Engineer: How does a minibinder grip a surface that mixes acidic loops, lysines and exposed hydrophobic side chains? That is the problem at this site on elongation factor 1-delta.

The target sequence: LDDDEEAEKIKEQRLKEYAEKKAKKPTIIAKSSILLDVKPWDDETDMAKLEECVRSVQTDGLLWGTSKLVPVGYGIKKLQIACVVEDDKVGTDLLEEEITKFEDYVQSVDVAAFNKI

The starting binder: GIENMTEDDLLLLFHREAMREIQRIIREGKGEDYADWAKGDPRSRKRMRLRVKKRVYRRLKRAQRRAKRRAS

Predicted starting complex, target first:
């Protein structure tokens, strides 16, 4: 092999290395802040257990935040809970579906606020 | 109308309508729901109330969807 052929191999290797390094650069991960209203069936629902159920929903790209109980009437309170999600991994449909599976505690889930970060 | 209610208002409506339906079932004294309630133990009564509440919720959600279609 002559020097010109060896130089082209080095050039190709460096171009390959540059492409790999560029492909490894982190992209901006799109995230959103979501506030959910989780509603029980009535005033007799164990809200501590309901919150435990909601927080047991865990999947890649989901981080639960703070929560509070908000009175809505007739002694009924709703759970208002915040989370941060990676947009390409976790959607509101997934959260609603998983949370409503706790049928003994959860009547419904609504998105109270949705903000891109 | 039901199509314009907030979700909090709907929760309160569902609660009220469910309690009305439970009272009707107890008053009429017939059917599977009454049979569970009549057993008298807390577990059977809770099961009956939850079953009735789920049924009322589905009925009212269907009514809300129909009302929204008519209002559009």
């Amino acid at each position: 092999l002559d020097d010109d052929e060896e130089a082209e191999k080095i050039k190709e290797q460096r171009l390959k290395e540059y492409a790999e390094k560029k492909a490894k650069k982190p992209t901006i991960i799109a995230k959103s802040s979501i506030l959910l209203d989780v509603k029980p069936w009535d005033d007799e629902t164990d809200m501590a257990k309901l919150e435990e159920c909601v927080r047991s929903v865990q999947t890649d790209g989901l981080l639960w935040g703070t929560s509070k109980l908000v009175p809505v009437g007739y002694g009924i309170k709703k759970l208002q809970i915040a989370c941060v999600v990676e947009d390409d991994k976790v959607g509101t449909d997934l959260l609603e579906e998983e949370i409503t599976k706790f049928e003994d505690y959860v009547q419904s889930v609504d998105v109270a606020a949705f903000n891109k970060i | 109308g039901i199509e314009n209610m907030t979700e909090d208002d709907l929760l309160l409506l569902f609660h009220r309508e469910a309690m009305r339906e439970i009272q009707r079932i107890i008053r009429e004294g017939k059917g599977e729901d009454y049979a569970d309630w009549a057993k008298g133990d807390p577990r059977s009564r809770k099961r009956m109330r939850l079953r009735v509440k789920k049924r009322v919720y589905r009925r009212l959600k269907r009514a809300q969807r129909r009302a929204k279609r008519r209002a559009s």

Analyst: The structures and binding effects here are all computed, so they are plausible estimates rather than measurements. Binder helix 1 lies against the target around Lys39 and Val72, while helix 3 faces the target loop bearing Trp41. Each variant is compared with the parent sequence, the best design up to that point.

Engineer: Binder Leu12, in helix 1, rests against target Val72, Gly73 and Tyr74. What does L12Y do?

Analyst: The predicted effect is strongly negative, and the binder can no longer be placed reliably. A tyrosine ring is probably too bulky for this spot.

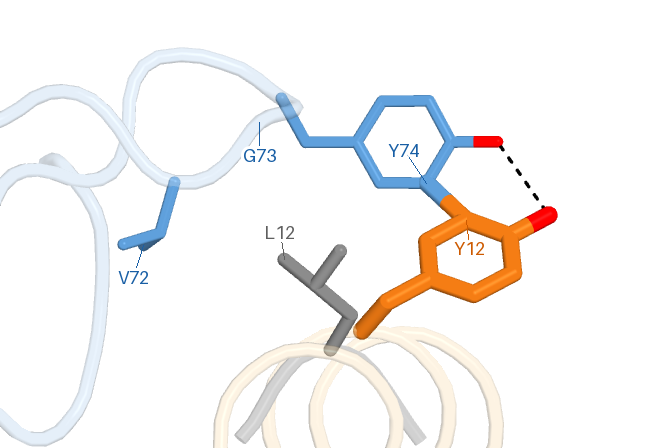
L12Y beside target Val72, Gly73 and Tyr74, with the old side chain gray, the new one orange and target residues blue. Here and below, any dashes link polar atoms that lie close in one sampled model; only those that persist from model to model count as bonds in the text.

Engineer: In helix 3, Lys53 touches target Trp41 and forms a salt bridge with Asp42. What about K53G?

Analyst: That variant ranks far lower, with no dependable binding geometry. Glycine removes the contacting side chain and may also loosen the helix.

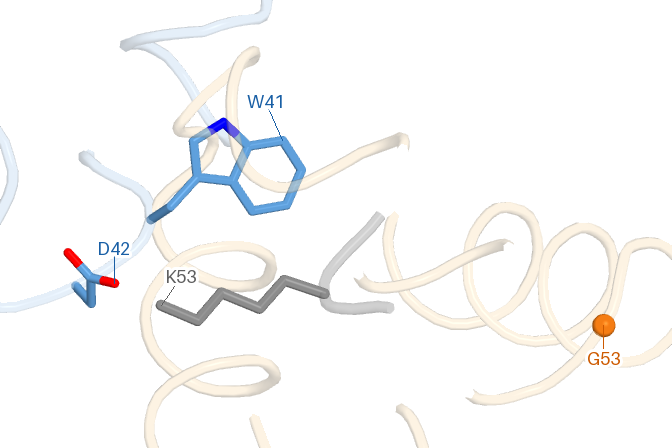
K53G laid onto the parent's pose, with target Trp41 and Asp42.

Engineer: L11I alters a helix 1 leucine that lies on target Lys39 and Val72. How does it fare?

Analyst: It ranks lower, and its placement is uncertain. Isoleucine is equally large but branches nearer the backbone, which may suit both the helix and the packing less well.

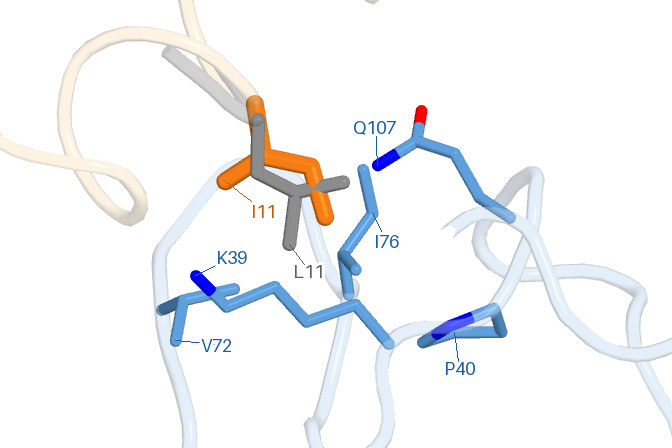
L11I among target Lys39, Pro40, Val72, Ile76 and Gln107.

Engineer: Binder Glu7 makes a backbone hydrogen bond with target Lys39 and sits against the like-charged Asp110. What happens with E7V?

Analyst: The predicted effect is negative, and the complex is poorly defined. Valine removes the charge conflict, but a branched hydrocarbon is probably a poor partner for these polar groups.

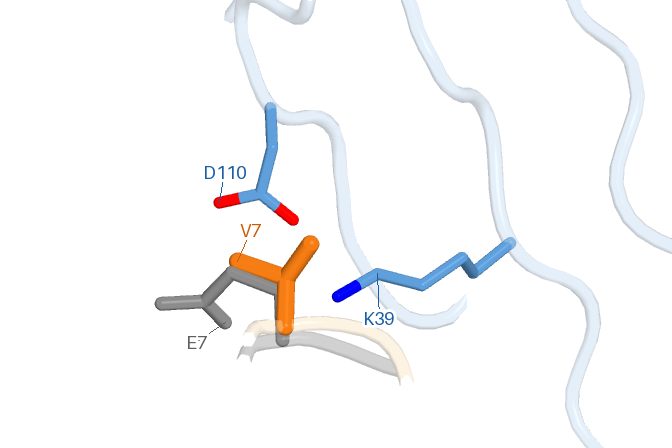
E7V near target Lys39 and Asp110.

Engineer: Lys54, in helix 3, leans on target Trp41 and pairs with Glu103. And K54M?

Analyst: It ranks lower, so the starting design remains the parent sequence. Methionine still touches both residues, which suggests that the cost lies in the missing salt bridge.

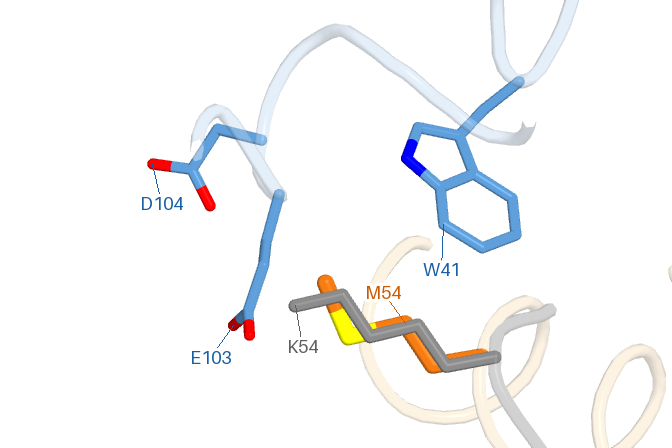
K54M with target Trp41, Glu103 and Asp104.

Engineer: Lys46, also in helix 3, has no consistent contact with the target. What comes of K46R?

Analyst: The predicted effect is positive, and this becomes the parent sequence. Arg46 forms salt bridges with target Asp42 and Glu44, probably because its longer reach and broad guanidinium group suit the acidic loop. Elsewhere, target Asp104 gains a salt bridge with binder Lys54 and loses contact with binder Leu50.

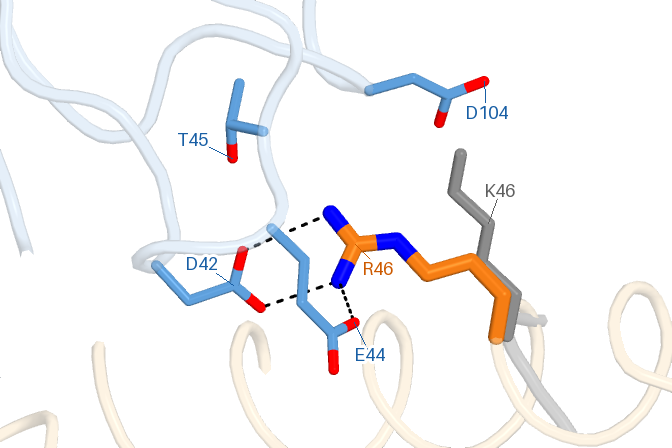
K46R with target Asp42, Glu44, Thr45 and Asp104.

Engineer: In this parent, binder Lys53 lies against target Asp42 and pairs with its charge. How does K53H compare?

Analyst: It ranks far lower, with no trustworthy pose, so lysine stays. Histidine is shorter and mostly neutral, and this parent may depend on the salt bridge.

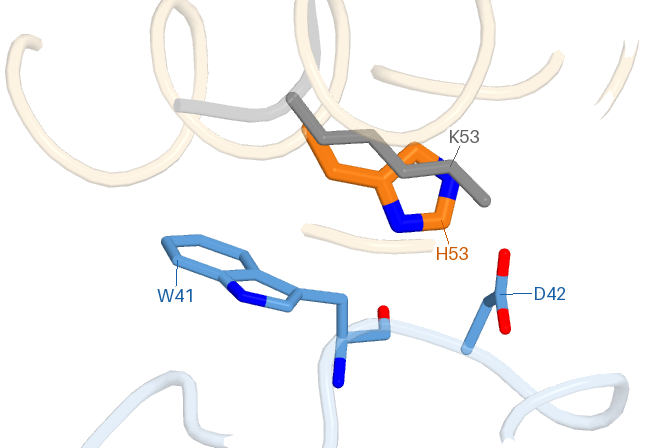
K53H beside target Trp41 and Asp42.

Engineer: Binder Glu7 still presses against the negative charge of target Asp110. What does E7S give?

Analyst: A higher-ranking variant, which is carried forward. Ser7 hydrogen bonds to target Lys39 and Asp110. Since valine also removes the charge yet ranks lower, the benefit likely depends on having a small hydroxyl group that can both donate and accept hydrogen bonds.

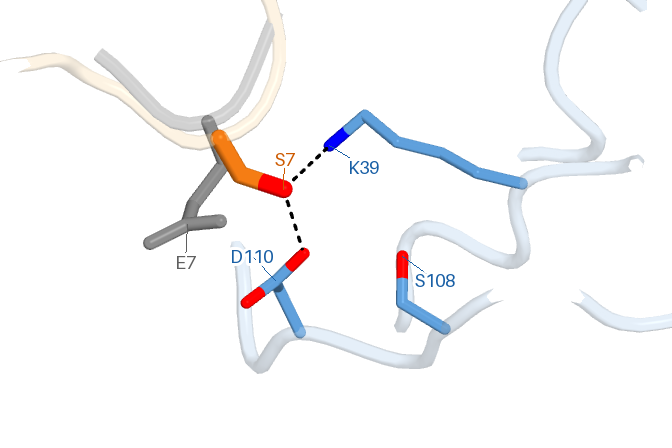
E7S with target Lys39, Ser108 and Asp110.

Engineer: Phe14, in helix 1, now contacts target Trp41 and Gln107. What is the effect of F14V?

Analyst: It is predicted to be positive, and Val14 joins the parent sequence. Valine only grazes Gln107, but binder Ser7 and Asp8 now pack against target Lys39, and binder Leu11 reaches target Ile76. Removing the ring may let the helix settle more snugly.

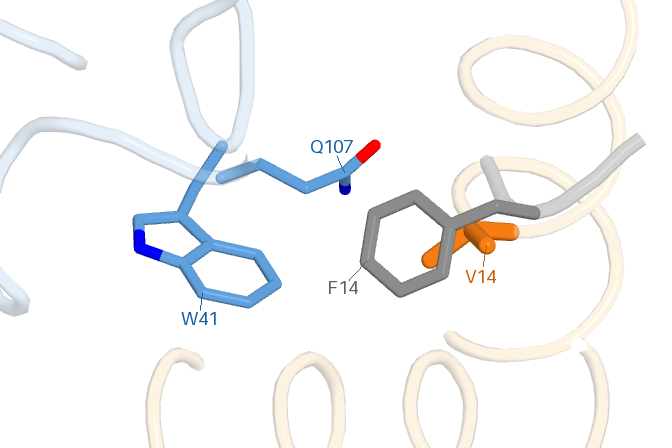
F14V near target Trp41 and Gln107.

Engineer: Binder Lys54 now touches target Trp41, hydrogen bonds to the Glu103 backbone and pairs with Asp104. What does K54M do here?

Analyst: The ranking is essentially unchanged, and lysine is retained. Methionine keeps only the Trp41 contact, while binder Leu50 parts from target Asp104. With the substitutions made elsewhere, the lysine's polar contacts may matter less than in the starting design.

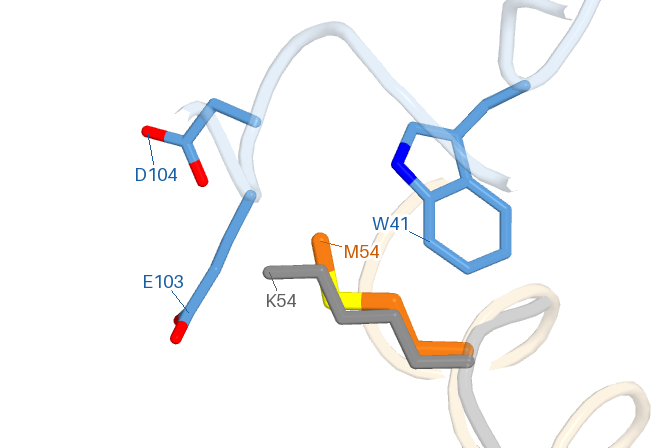
K54M alongside target Trp41, Glu103 and Asp104.

Engineer: Ser72, in the loop ending the binder, makes no lasting target contact. What about S72Q?

Analyst: The predicted effect is neutral, and serine stays. Glutamine finds no steady partner either, presumably because it is too far from the interface.

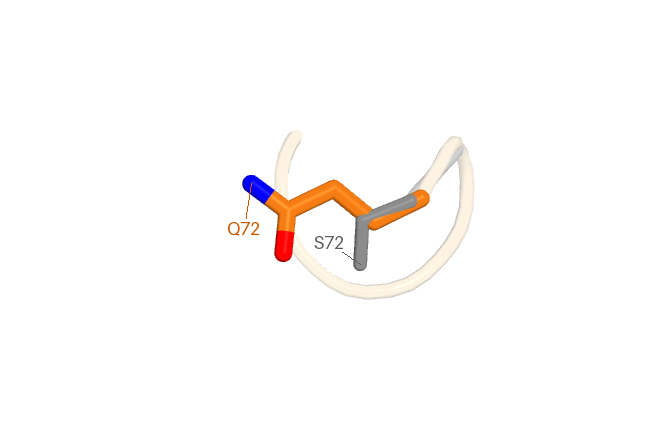
S72Q, with no target residue close enough to draw.

Engineer: Binder Lys53 currently packs against target Trp41 and Asp42, with a salt bridge to the latter. How does K53H fare in this parent?

Analyst: It ranks higher and becomes the parent sequence. His53 touches both residues without the salt bridge, and binder Arg16 loses a hydrogen bond to target Tyr74. These contacts do not explain the gain. The same substitution ranks far lower without E7S/F14V, so perhaps a better-seated helix 1 makes the charge dispensable, though neither change can be credited alone.

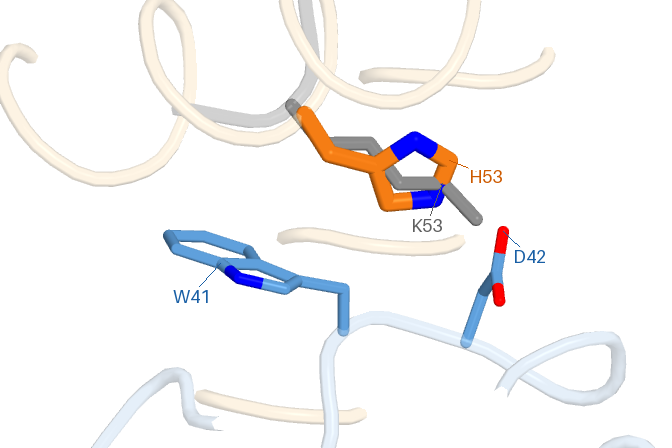
K53H next to target Trp41 and Asp42.

Engineer: Arg16, in helix 1, still lies against target Tyr74. What follows from R16V?

Analyst: The variant ranks about level, so arginine remains. Valine also touches Tyr74, suggesting that this contact needs neither length nor charge.

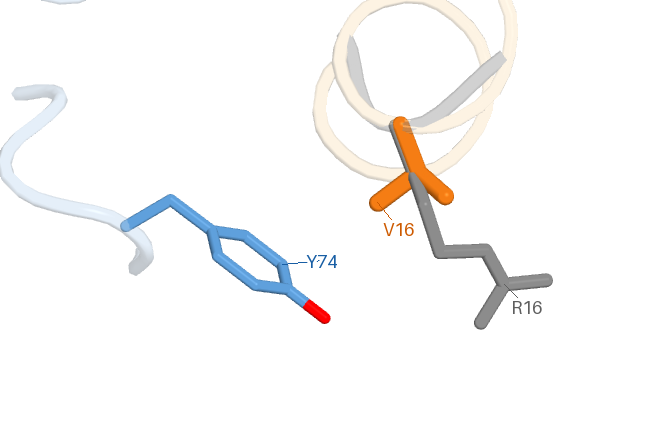
R16V beside target Tyr74.

Engineer: Met48 sits in helix 3 without a regular target partner. And M48F?

Analyst: There is little predicted effect, and it is not adopted. Phe48 does not engage the target either. Binder Ser7 gains a hydrogen bond to target Ser108 while binder Leu11 loses target Val72, shifts that may offset each other.

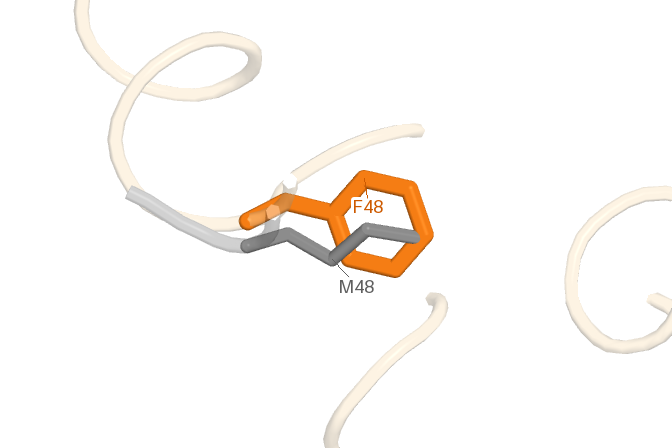
M48F, with no target residue near enough to be shown.

Engineer: Tyr57, in helix 3, lies across target Trp41 and Gln107. Where does Y57T rank?

Analyst: Far lower, so tyrosine stays. Threonine reaches only Trp41. Binder Leu11 picks up target Gln107 but leaves Val72, and binder Ser7 and Asp8 lose their packing against target Lys39. The large ring probably helps set the position of both helices on the target.

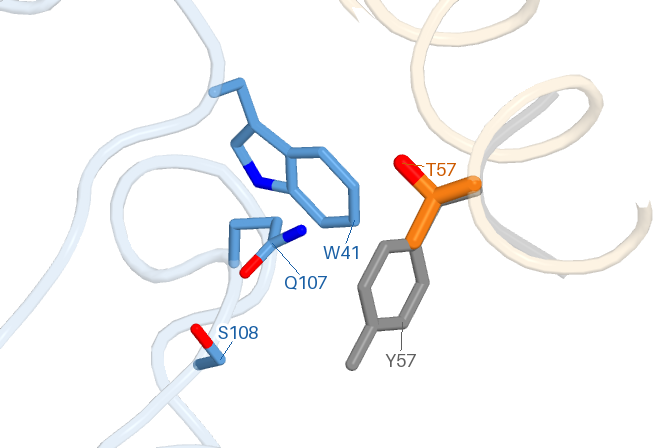
Y57T with target Trp41, Gln107 and Ser108.

Engineer: Asp8, in helix 1, forms salt bridges with target Lys39 and Lys78, touches Val72 and lies near the like-charged Asp37. What does D8W do?

Analyst: The predicted effect is large and negative, and aspartate is kept. Tryptophan contacts Val72 and Lys78, but the salt bridges are gone. Binder Leu11 also loses target Val72, binder Arg16 loses target Tyr74, and binder Lys54 loses its hydrogen bond to target Glu103. The charge pairing likely outweighs any repulsion from Asp37, and the bulky indole may shift the binder.

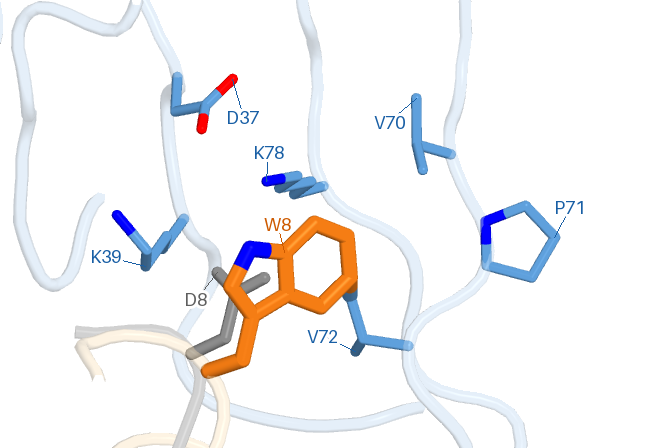
D8W among target Asp37, Lys39, Val72 and Lys78.

Engineer: Which design ranks highest overall?

Analyst: The one carrying E7S/F14V/K46R/K53H. It ranks far higher than the start, and its interface is predicted with confidence.

Its sequence: GIENMTSDDLLLLVHREAMREIQRIIREGKGEDYADWAKGDPRSRRRMRLRVHKRVYRRLKRAQRRAKRRAS

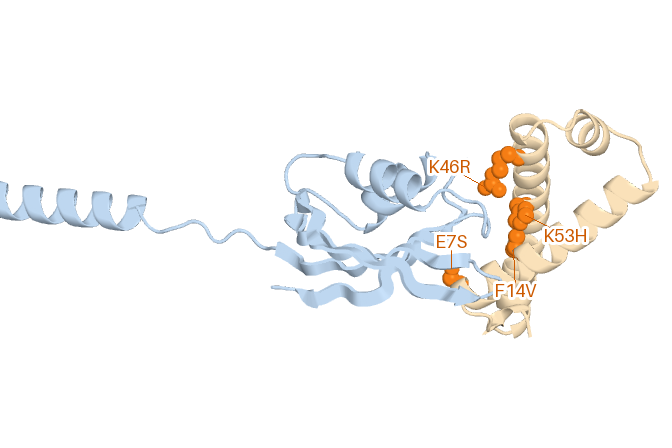
The whole final complex, with the target pale blue, the binder pale orange and side chains that differ from the start as orange spheres.

Engineer: So what does this target want from a binder?

Analyst: On helix 1, the predictions favor a small hydrogen-bonding side chain at position 7, facing target Lys39 and Asp110, and aspartate at 8 for target Lys39 and Lys78. Leucines at 11 and 12 cover the target's hydrophobic stretch from Val72 to Ile76, joined by binder His15, which no variant tests. At 14, valine is preferred to phenylalanine.

On helix 3, they favor arginine at 46, which meets the target's acidic loop alongside binder Arg49, and tyrosine at 57, spanning target Trp41 and Gln107. Binder Leu50, His53 and Lys54 also gather around that tryptophan. Histidine at 53 is favored only with the helix 1 substitutions in place, and the charge at 54 seems to matter more in the starting design.

The predictions argue against bulky aromatics at 8 or 12, valine at 7, isoleucine at 11, glycine at 53 and a short side chain at 57. The substitutions at binder positions 16, 48 and 72 make little predicted difference.